# Substitutions in a minibinder against a bS18 acetyltransferase

The target is [ribosomal protein bS18]-alanine N-acetyltransferase from Enterococcaceae.

Target sequence: MRLVNECFFTSEKLANFLFTLSNESYTFGSPWSKEQFKIDIGSEQSGYLILEEEKVVAYLCYHQFLDEMEIFNFAISPQAKRKGYGNFLLNRLNQLALAEQVEQIILEVRLSNKAAQELYLKNGFEIVSSRKNYYIKPCEDALVMIKKREARTKE

Starting minibinder: MDLFDSVENEEERELLEYIYDLVTSDDPELREEAAEYLKEYFDEVSPESKKEMRELYKIYWYQQMKRYNPEFYERISRRYGLV

Co-folded model of the target and the binder:
Amino acid sequence: MRLVNECFFTSEKLANFLFTLSNESYTFGSPWSKEQFKIDIGSEQSGYLILEEEKVVAYLCYHQFLDEMEIFNFAISPQAKRKGYGNFLLNRLNQLALAEQVEQIILEVRLSNKAAQELYLKNGFEIVSSRKNYYIKPCEDALVMIKKREARTKE
Amino acid sequence: MDLFDSVENEEERELLEYIYDLVTSDDPELREEAAEYLKEYFDEVSPESKKEMRELYKIYWYQQMKRYNPEFYERISRRYGLV
């Protein structure tokens, strides 16, 4: 297993890998098309943390705006689940957030996606609100979850 | 429109309103100028204004996505009242 970024691939190849992985991993299929992944990979504010064994088995897509990061897509191959890859990727994102002095990491997650919610809770995210009918294919509420930078204590 | 009434500092409200006008412009050069103002002033403003600046920077980014990802833009626009 190795951690790589988007530079290990052409944008076309990476978009294909991420779409295929997401389509098999998300309950309702990939949230983005191949073209949407391709455009986002070229975006200045985006970043990708990618786990590769013999093939891409997990990834986390985020954006950074000023002092905030937002997770947009996060998928683990069904065959690679329960290997700790979700925790590994979230820990690496947190390390990047600390290095960039990011104040919070934010995400939306389907109300029905209990596995992802549990993973985020284990990693220090808290539920802070919900958005009614936020998702539309199918229609479903979202939970908004935030991991704040820990308050600096006197040392 | 009184988008920034929660911000008590009048000078910061005026700055936020100015950036909002730039970031919602149809002119891409004005939208880029908005992003530059956000980066320049972010560290100088109150916590209340920083919160609003994060939302304004998301508007900037979502304008870019409108060109490439209209379904995603529509969903996010409902979240921030962009349409």

All structures and binding outcomes here were computed, not measured.

## Round 1: L38D

Binder Leu38, in helix 2, only grazed target Leu66. Replacing it with aspartate reduced predicted binding, and the complex could no longer be placed reliably. So marginal a contact hardly explains that, though a charge here may have unsettled the binder's own packing.

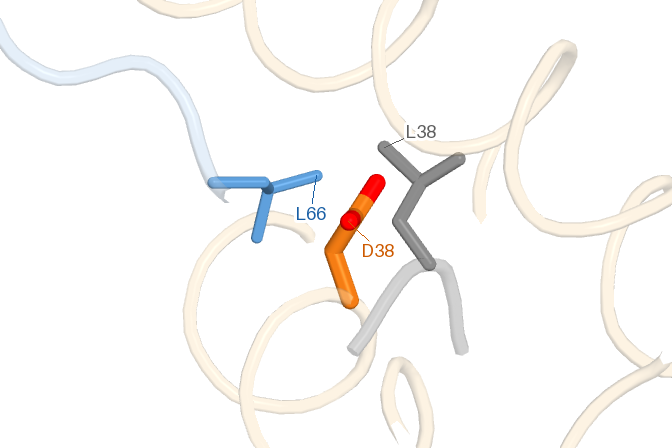
L38D near target Leu66, with the old side chain gray, the new one orange and target residues blue. These views use one predicted model apiece and draw its polar contacts as dashes; the text goes by what most predictions agree on, which may be fewer bonds.

## Round 2: R54K and F72Y

Binder Arg54, in helix 3, formed a salt bridge with target Asp67 and packed against Glu68, while binder Phe72, in helix 4, brushed target Trp32 and Phe72. Together the substitutions were predicted to be harmless, but were not kept. Lys54 retained the bridge and Tyr72 met target Tyr134, perhaps offsetting losses that included binder Lys58's salt bridges.

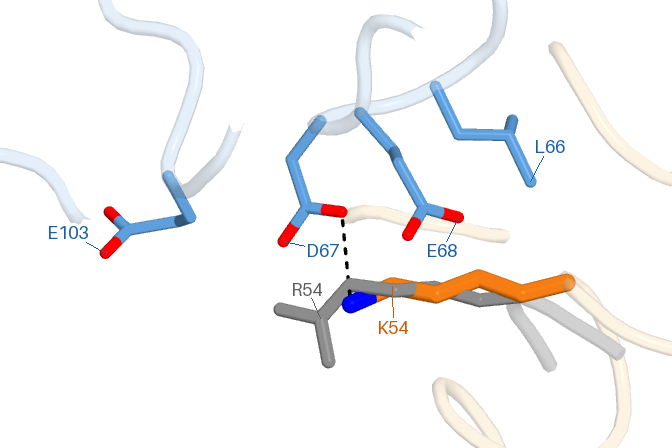
R54K with target Leu66, Asp67, Glu68 and Glu103.

## Round 3: N69F

Binder Asn69, in the loop after helix 3, touched and hydrogen-bonded to target Gln36. Phenylalanine improved predicted binding, and this design became the parent sequence. The ring lay against target Trp32 and Gln36, suggesting that covering this surface was worth more than the hydrogen bond.

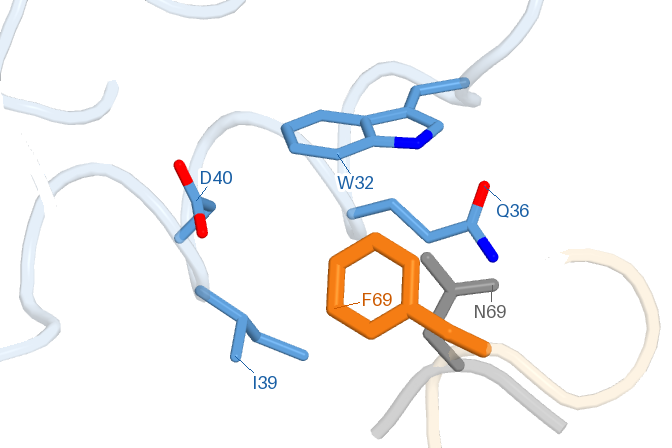
N69F among target Trp32, Gln36, Ile39 and Asp40.

## Round 4: M65F and Y68S

Binder Met65 and Tyr68, both in helix 3, rested on target Ile39, and Tyr68 also made a backbone hydrogen bond with Gln36. Predicted binding was essentially unchanged, so the parent sequence stood. Ser68 kept the bond but left Ile39, which binder Phe65 and Phe69 covered, possibly in compensation.

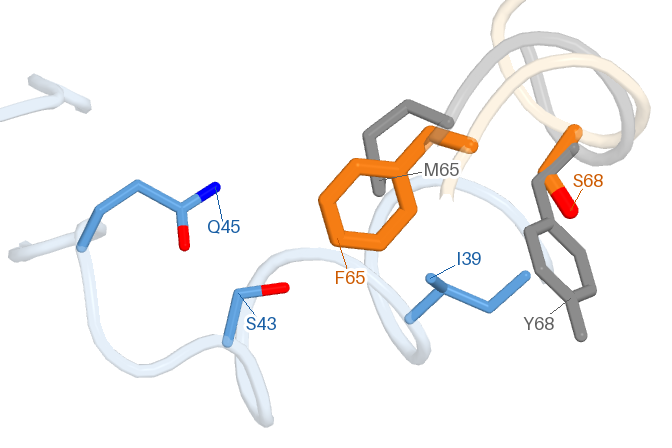
Y68S and M65F with target Ile39, Ser43 and Gln45.

## Round 5: W61Y and G81Y

Binder Trp61, in helix 3, packed against target Gln45, His63, Phe65 and Phe72, whereas Gly81, in the terminal loop, had no lasting contact. The pair was predicted to be helpful and was carried forward. Tyr61 stayed on Gln45 and Phe65 and hydrogen-bonded to target Ser43, while binder Tyr62 gained a hydrogen bond to His63. Tyr81 remained off the target, making position 61 the likelier cause, although neither substitution was tested alone.

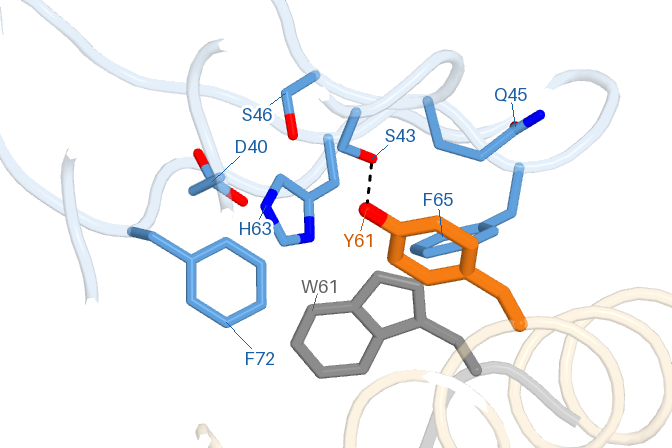
W61Y surrounded by target Asp40, Ser43, Gln45, Ser46, His63, Phe65 and Phe72.

## Round 6: M65L and E74R

Binder Met65 leaned on target Ile39, and Glu74, in helix 4, made no consistent contact. These substitutions left predicted binding about the same and were dropped. Leu65 only skimmed Ile39 and Ser43, and Arg74 found no partner, so neither position appeared to contribute much.

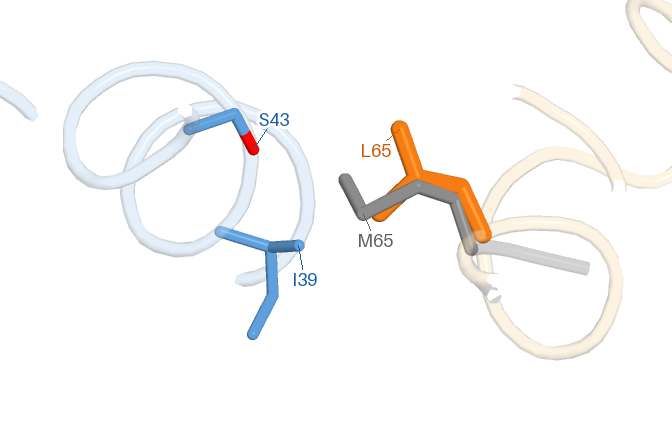
M65L beside target Ile39 and Ser43.

## Round 7: Y57M and K58R

In binder helix 3, Tyr57 touched target Leu66, and Lys58 lay against Phe65 while forming salt bridges with Glu68 and Glu70. Predicted binding improved, giving a new parent sequence. Met57 reached both Phe65 and Leu66, and Arg58 preserved the lysine's contacts. Binder Tyr61 exchanged target Ser43 for Glu44. A flexible methionine may fit this hydrophobic patch better, and arginine may span two carboxylates more easily, but their contributions could not be separated.

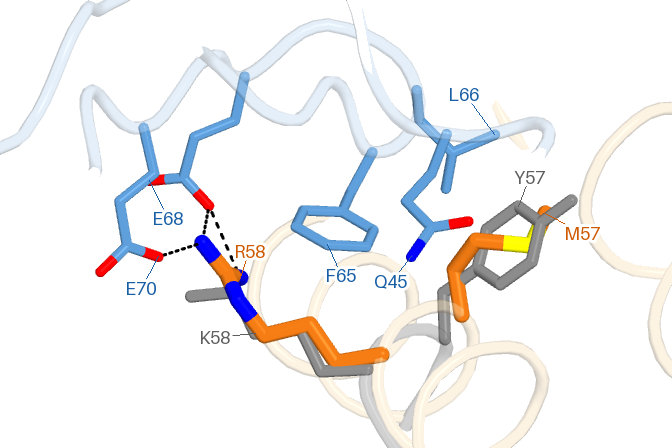
K58R and Y57M facing target Gln45, Phe65, Leu66, Glu68 and Glu70.

## Round 8: F69H

By now binder Phe69 packed against target Trp32, Gln36, Ile39 and Asp40. Histidine was predicted to be harmful and was discarded. It kept only Ile39, the binder shifted, and binder Tyr62 lost target His63. Like the original asparagine, histidine was probably too small and polar for this surface.

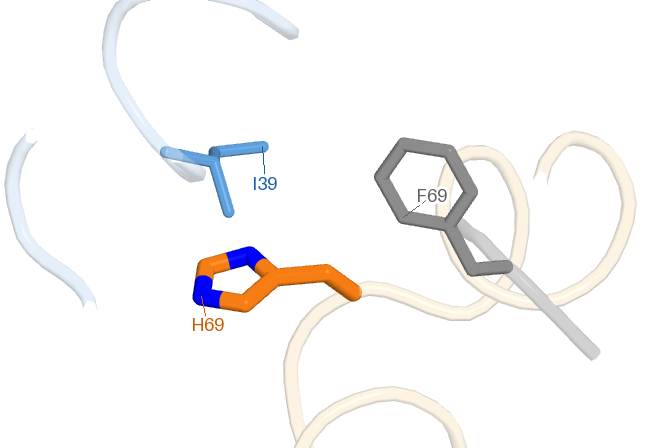
F69H near target Ile39, with the old binder overlaid on the new pose.

## Round 9: M53Q

Binder Met53 sat at the interface edge, just touching target Leu66. With glutamine, predicted binding was sharply reduced and no dependable pose emerged. The contacts do not account for a loss this large; the methionine may have supported the binder's fold.

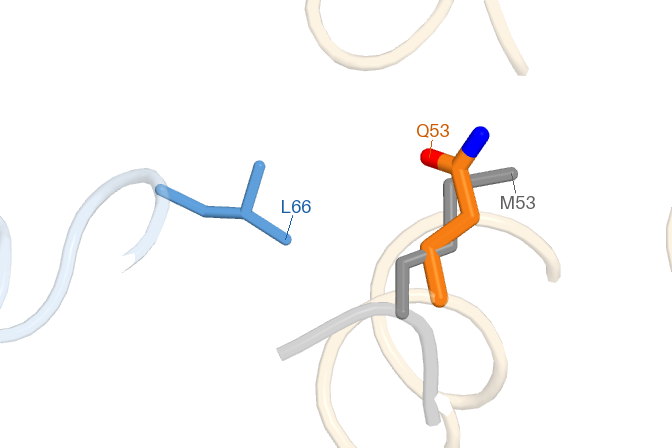
M53Q next to target Leu66.

## Round 10: Y62L and R75K

Binder Tyr62, in helix 3, packed against target His63 and Phe65 and hydrogen-bonded to His63. Binder Arg75, in helix 4, paired with target Glu108. The combination was predicted to be very harmful and was not adopted. The binder moved, Leu62 lost its hold on the target, and Lys75 lay against Tyr134 without the salt bridge. Either loss could have mattered.

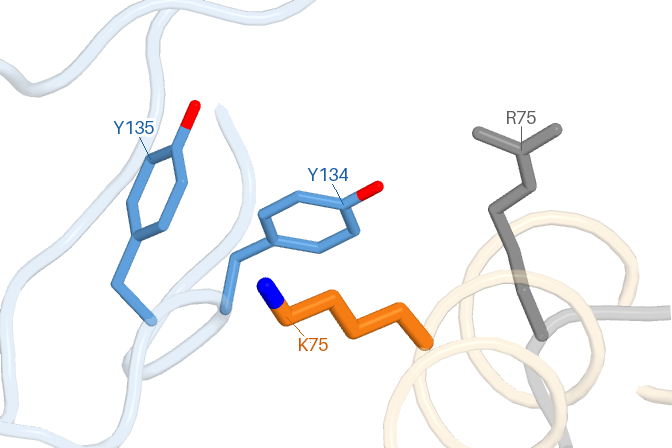
R75K near target Tyr134 and Tyr135, with the old binder overlaid on the new pose.

## Round 11: F42Y and Y61V

Binder Phe42, in helix 2, covered target Leu66 and Asp67, while Tyr61 contacted Glu44, Gln45 and Phe65. Predicted binding was greatly reduced. Tyr42 kept its packing and added a hydrogen bond to Asp67, but Val61 scarcely reached the target, and binder Tyr62 lost His63 and Phe65. The short, branched valine was the more plausible culprit.

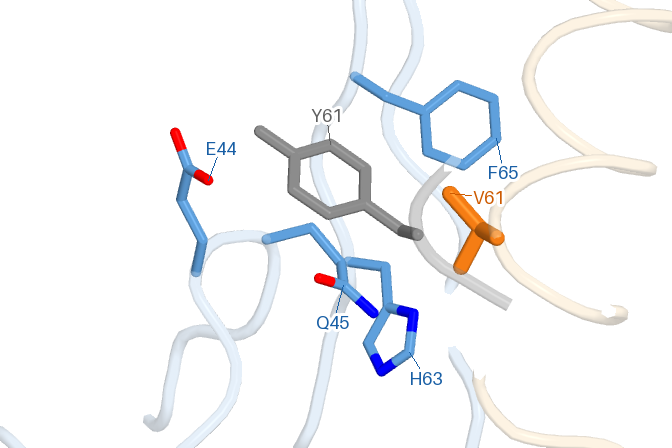
Y61V with target Glu44, Gln45, His63 and Phe65.

## Round 12: F69H and R75Q

Binder Phe69 lay on the target's Trp32–Asp40 patch, and Arg75 bridged to Glu108. Changing both reduced predicted binding. In a shifted pose, His69 again held only Ile39, while Gln75 hydrogen-bonded to target Gln36 and the Pro31 backbone. F69H alone had behaved similarly, so the new bonds evidently provided no rescue.

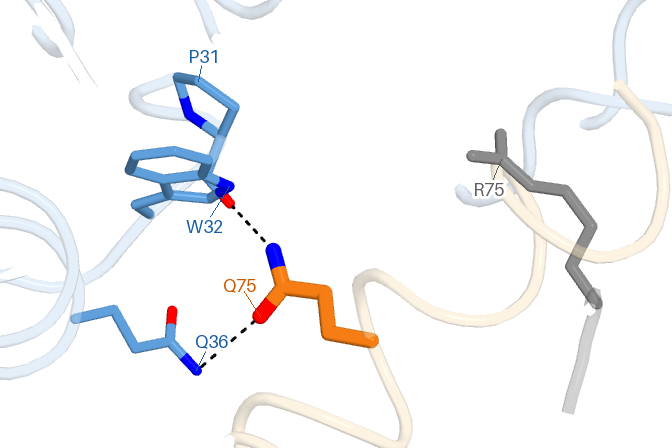
R75Q with target Pro31, Trp32 and Gln36, with the old binder overlaid on the new pose.

## Round 13: F42L

Binder Phe42 rested against target Leu66 and Asp67. Leucine was predicted to be harmless, and the parent sequence stayed in place. Leu42 made the same contacts and binder Leu38 settled onto Leu66, suggesting that hydrophobic bulk sufficed without a ring.

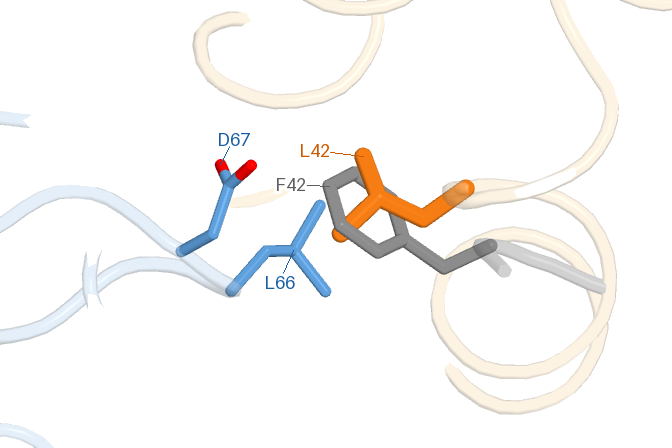
F42L against target Leu66 and Asp67.

## Round 14: Y61H

Binder Tyr61 spanned target Glu44, Gln45 and Phe65. Predicted binding was reduced with histidine. His61 kept Gln45 and Phe65 and hydrogen-bonded to target His63, but missed Glu44. Taken with the tryptophan and valine designs, this suggested that tyrosine's particular size and reach suited the site.

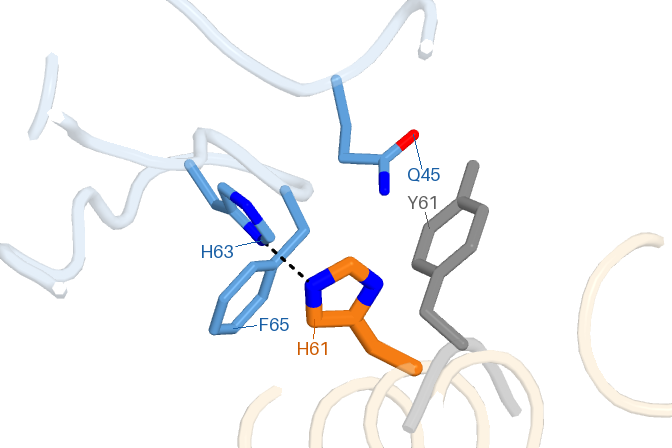
Y61H with target Gln45, His63 and Phe65, with the old binder overlaid on the new pose.

## Round 15: M57P and E71D

Binder Met57 packed against target Phe65 and Leu66, and Glu71, in helix 4, grazed Gln36. A large reduction in predicted binding followed. Pro57 kept only Phe65, Asp71 made no stable contact, and the pose changed, separating binder Tyr62 from target His63. Proline probably distorted helix 3, though it was not tested alone.

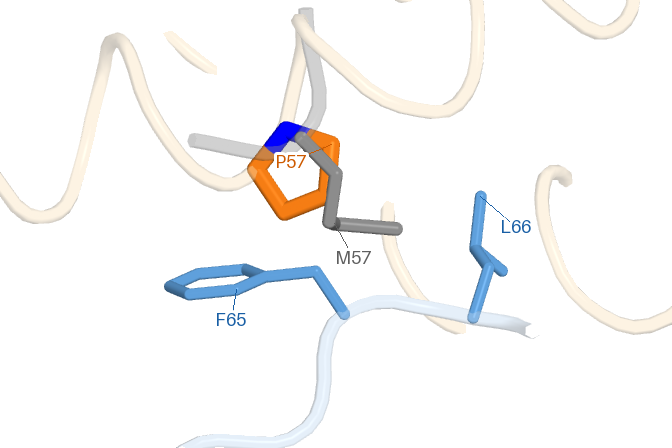
M57P beside target Phe65 and Leu66.

## Round 16: R58M

Binder Arg58 lay along target Phe65 and formed salt bridges with Glu68 and Glu70. Methionine was predicted to be severely harmful. Met58 held none of these contacts and the binder shifted. Since lysine had also made both bridges, positive charge appeared to be the key requirement.

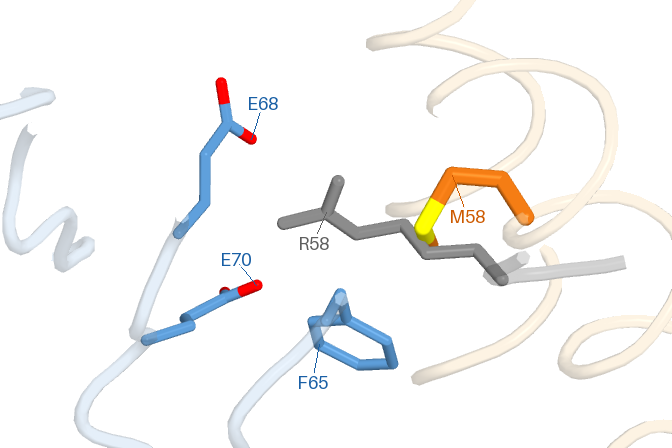
R58M opposite target Phe65, Glu68 and Glu70.

## Round 17: Y62L

Binder Tyr62 hydrogen-bonded to target His63 and packed against both it and Phe65. Leucine alone greatly reduced predicted binding, enough to account for round 10 without R75K. Leu62 had no persistent contact, presumably because it lacked both the ring's reach and the hydroxyl.

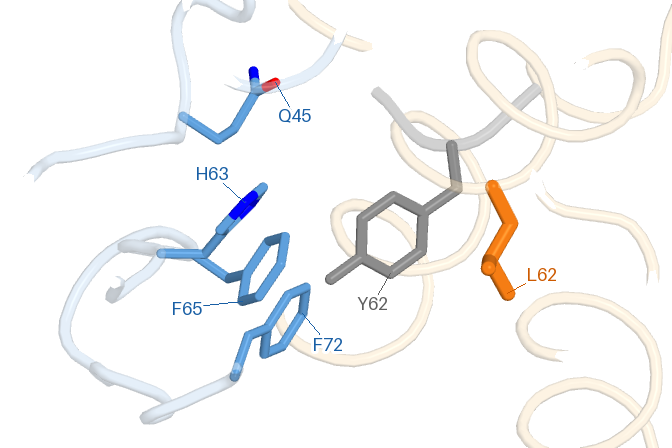
Y62L with target Gln45, His63, Phe65 and Phe72.

## What this target wants from a binder

The best design came from round 7 and carried Y57M, K58R, W61Y, N69F and G81Y. Its predicted binding was greatly improved over the start, with a confidently modelled interface.

Final sequence: MDLFDSVENEEERELLEYIYDLVTSDDPELREEAAEYLKEYFDEVSPESKKEMRELMRIYYYQQMKRYFPEFYERISRRYYLV

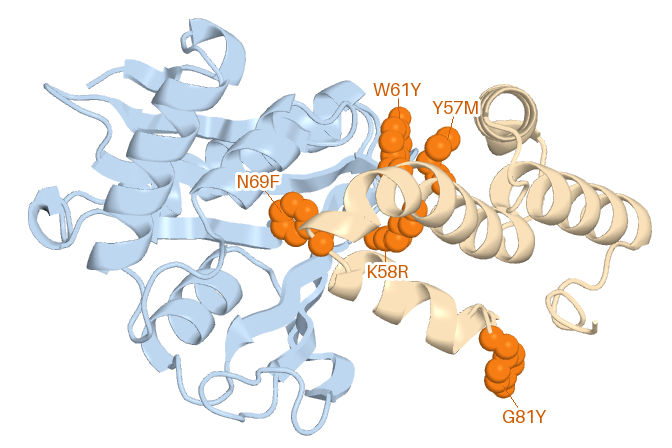
The final complex, with the target pale blue, the binder pale orange and side chains differing from the start as orange spheres.

The predictions favored an intact binder helix 3 built around target Phe65. It carried methionine at 57 against Phe65 and Leu66, a positive side chain at 58 for Glu68 and Glu70, tyrosine at 61 against Glu44 and Gln45, and tyrosine at 62 for His63. Beyond the helix, they favored a large hydrophobic ring at 69, over target Trp32, Gln36 and Ile39.

Binder Arg54 and Arg75 supplied further salt bridges, to target Asp67 and Glu108, but their individual value was not established. Position 42 accepted phenylalanine or leucine, and 65 tolerated several hydrophobic residues in paired substitutions.

The predictions argued against removing the charge at binder position 58, shrinking the rings at 61, 62 or 69, placing proline in helix 3, or making Leu38 or Met53 polar, even though those two made little contact with the target.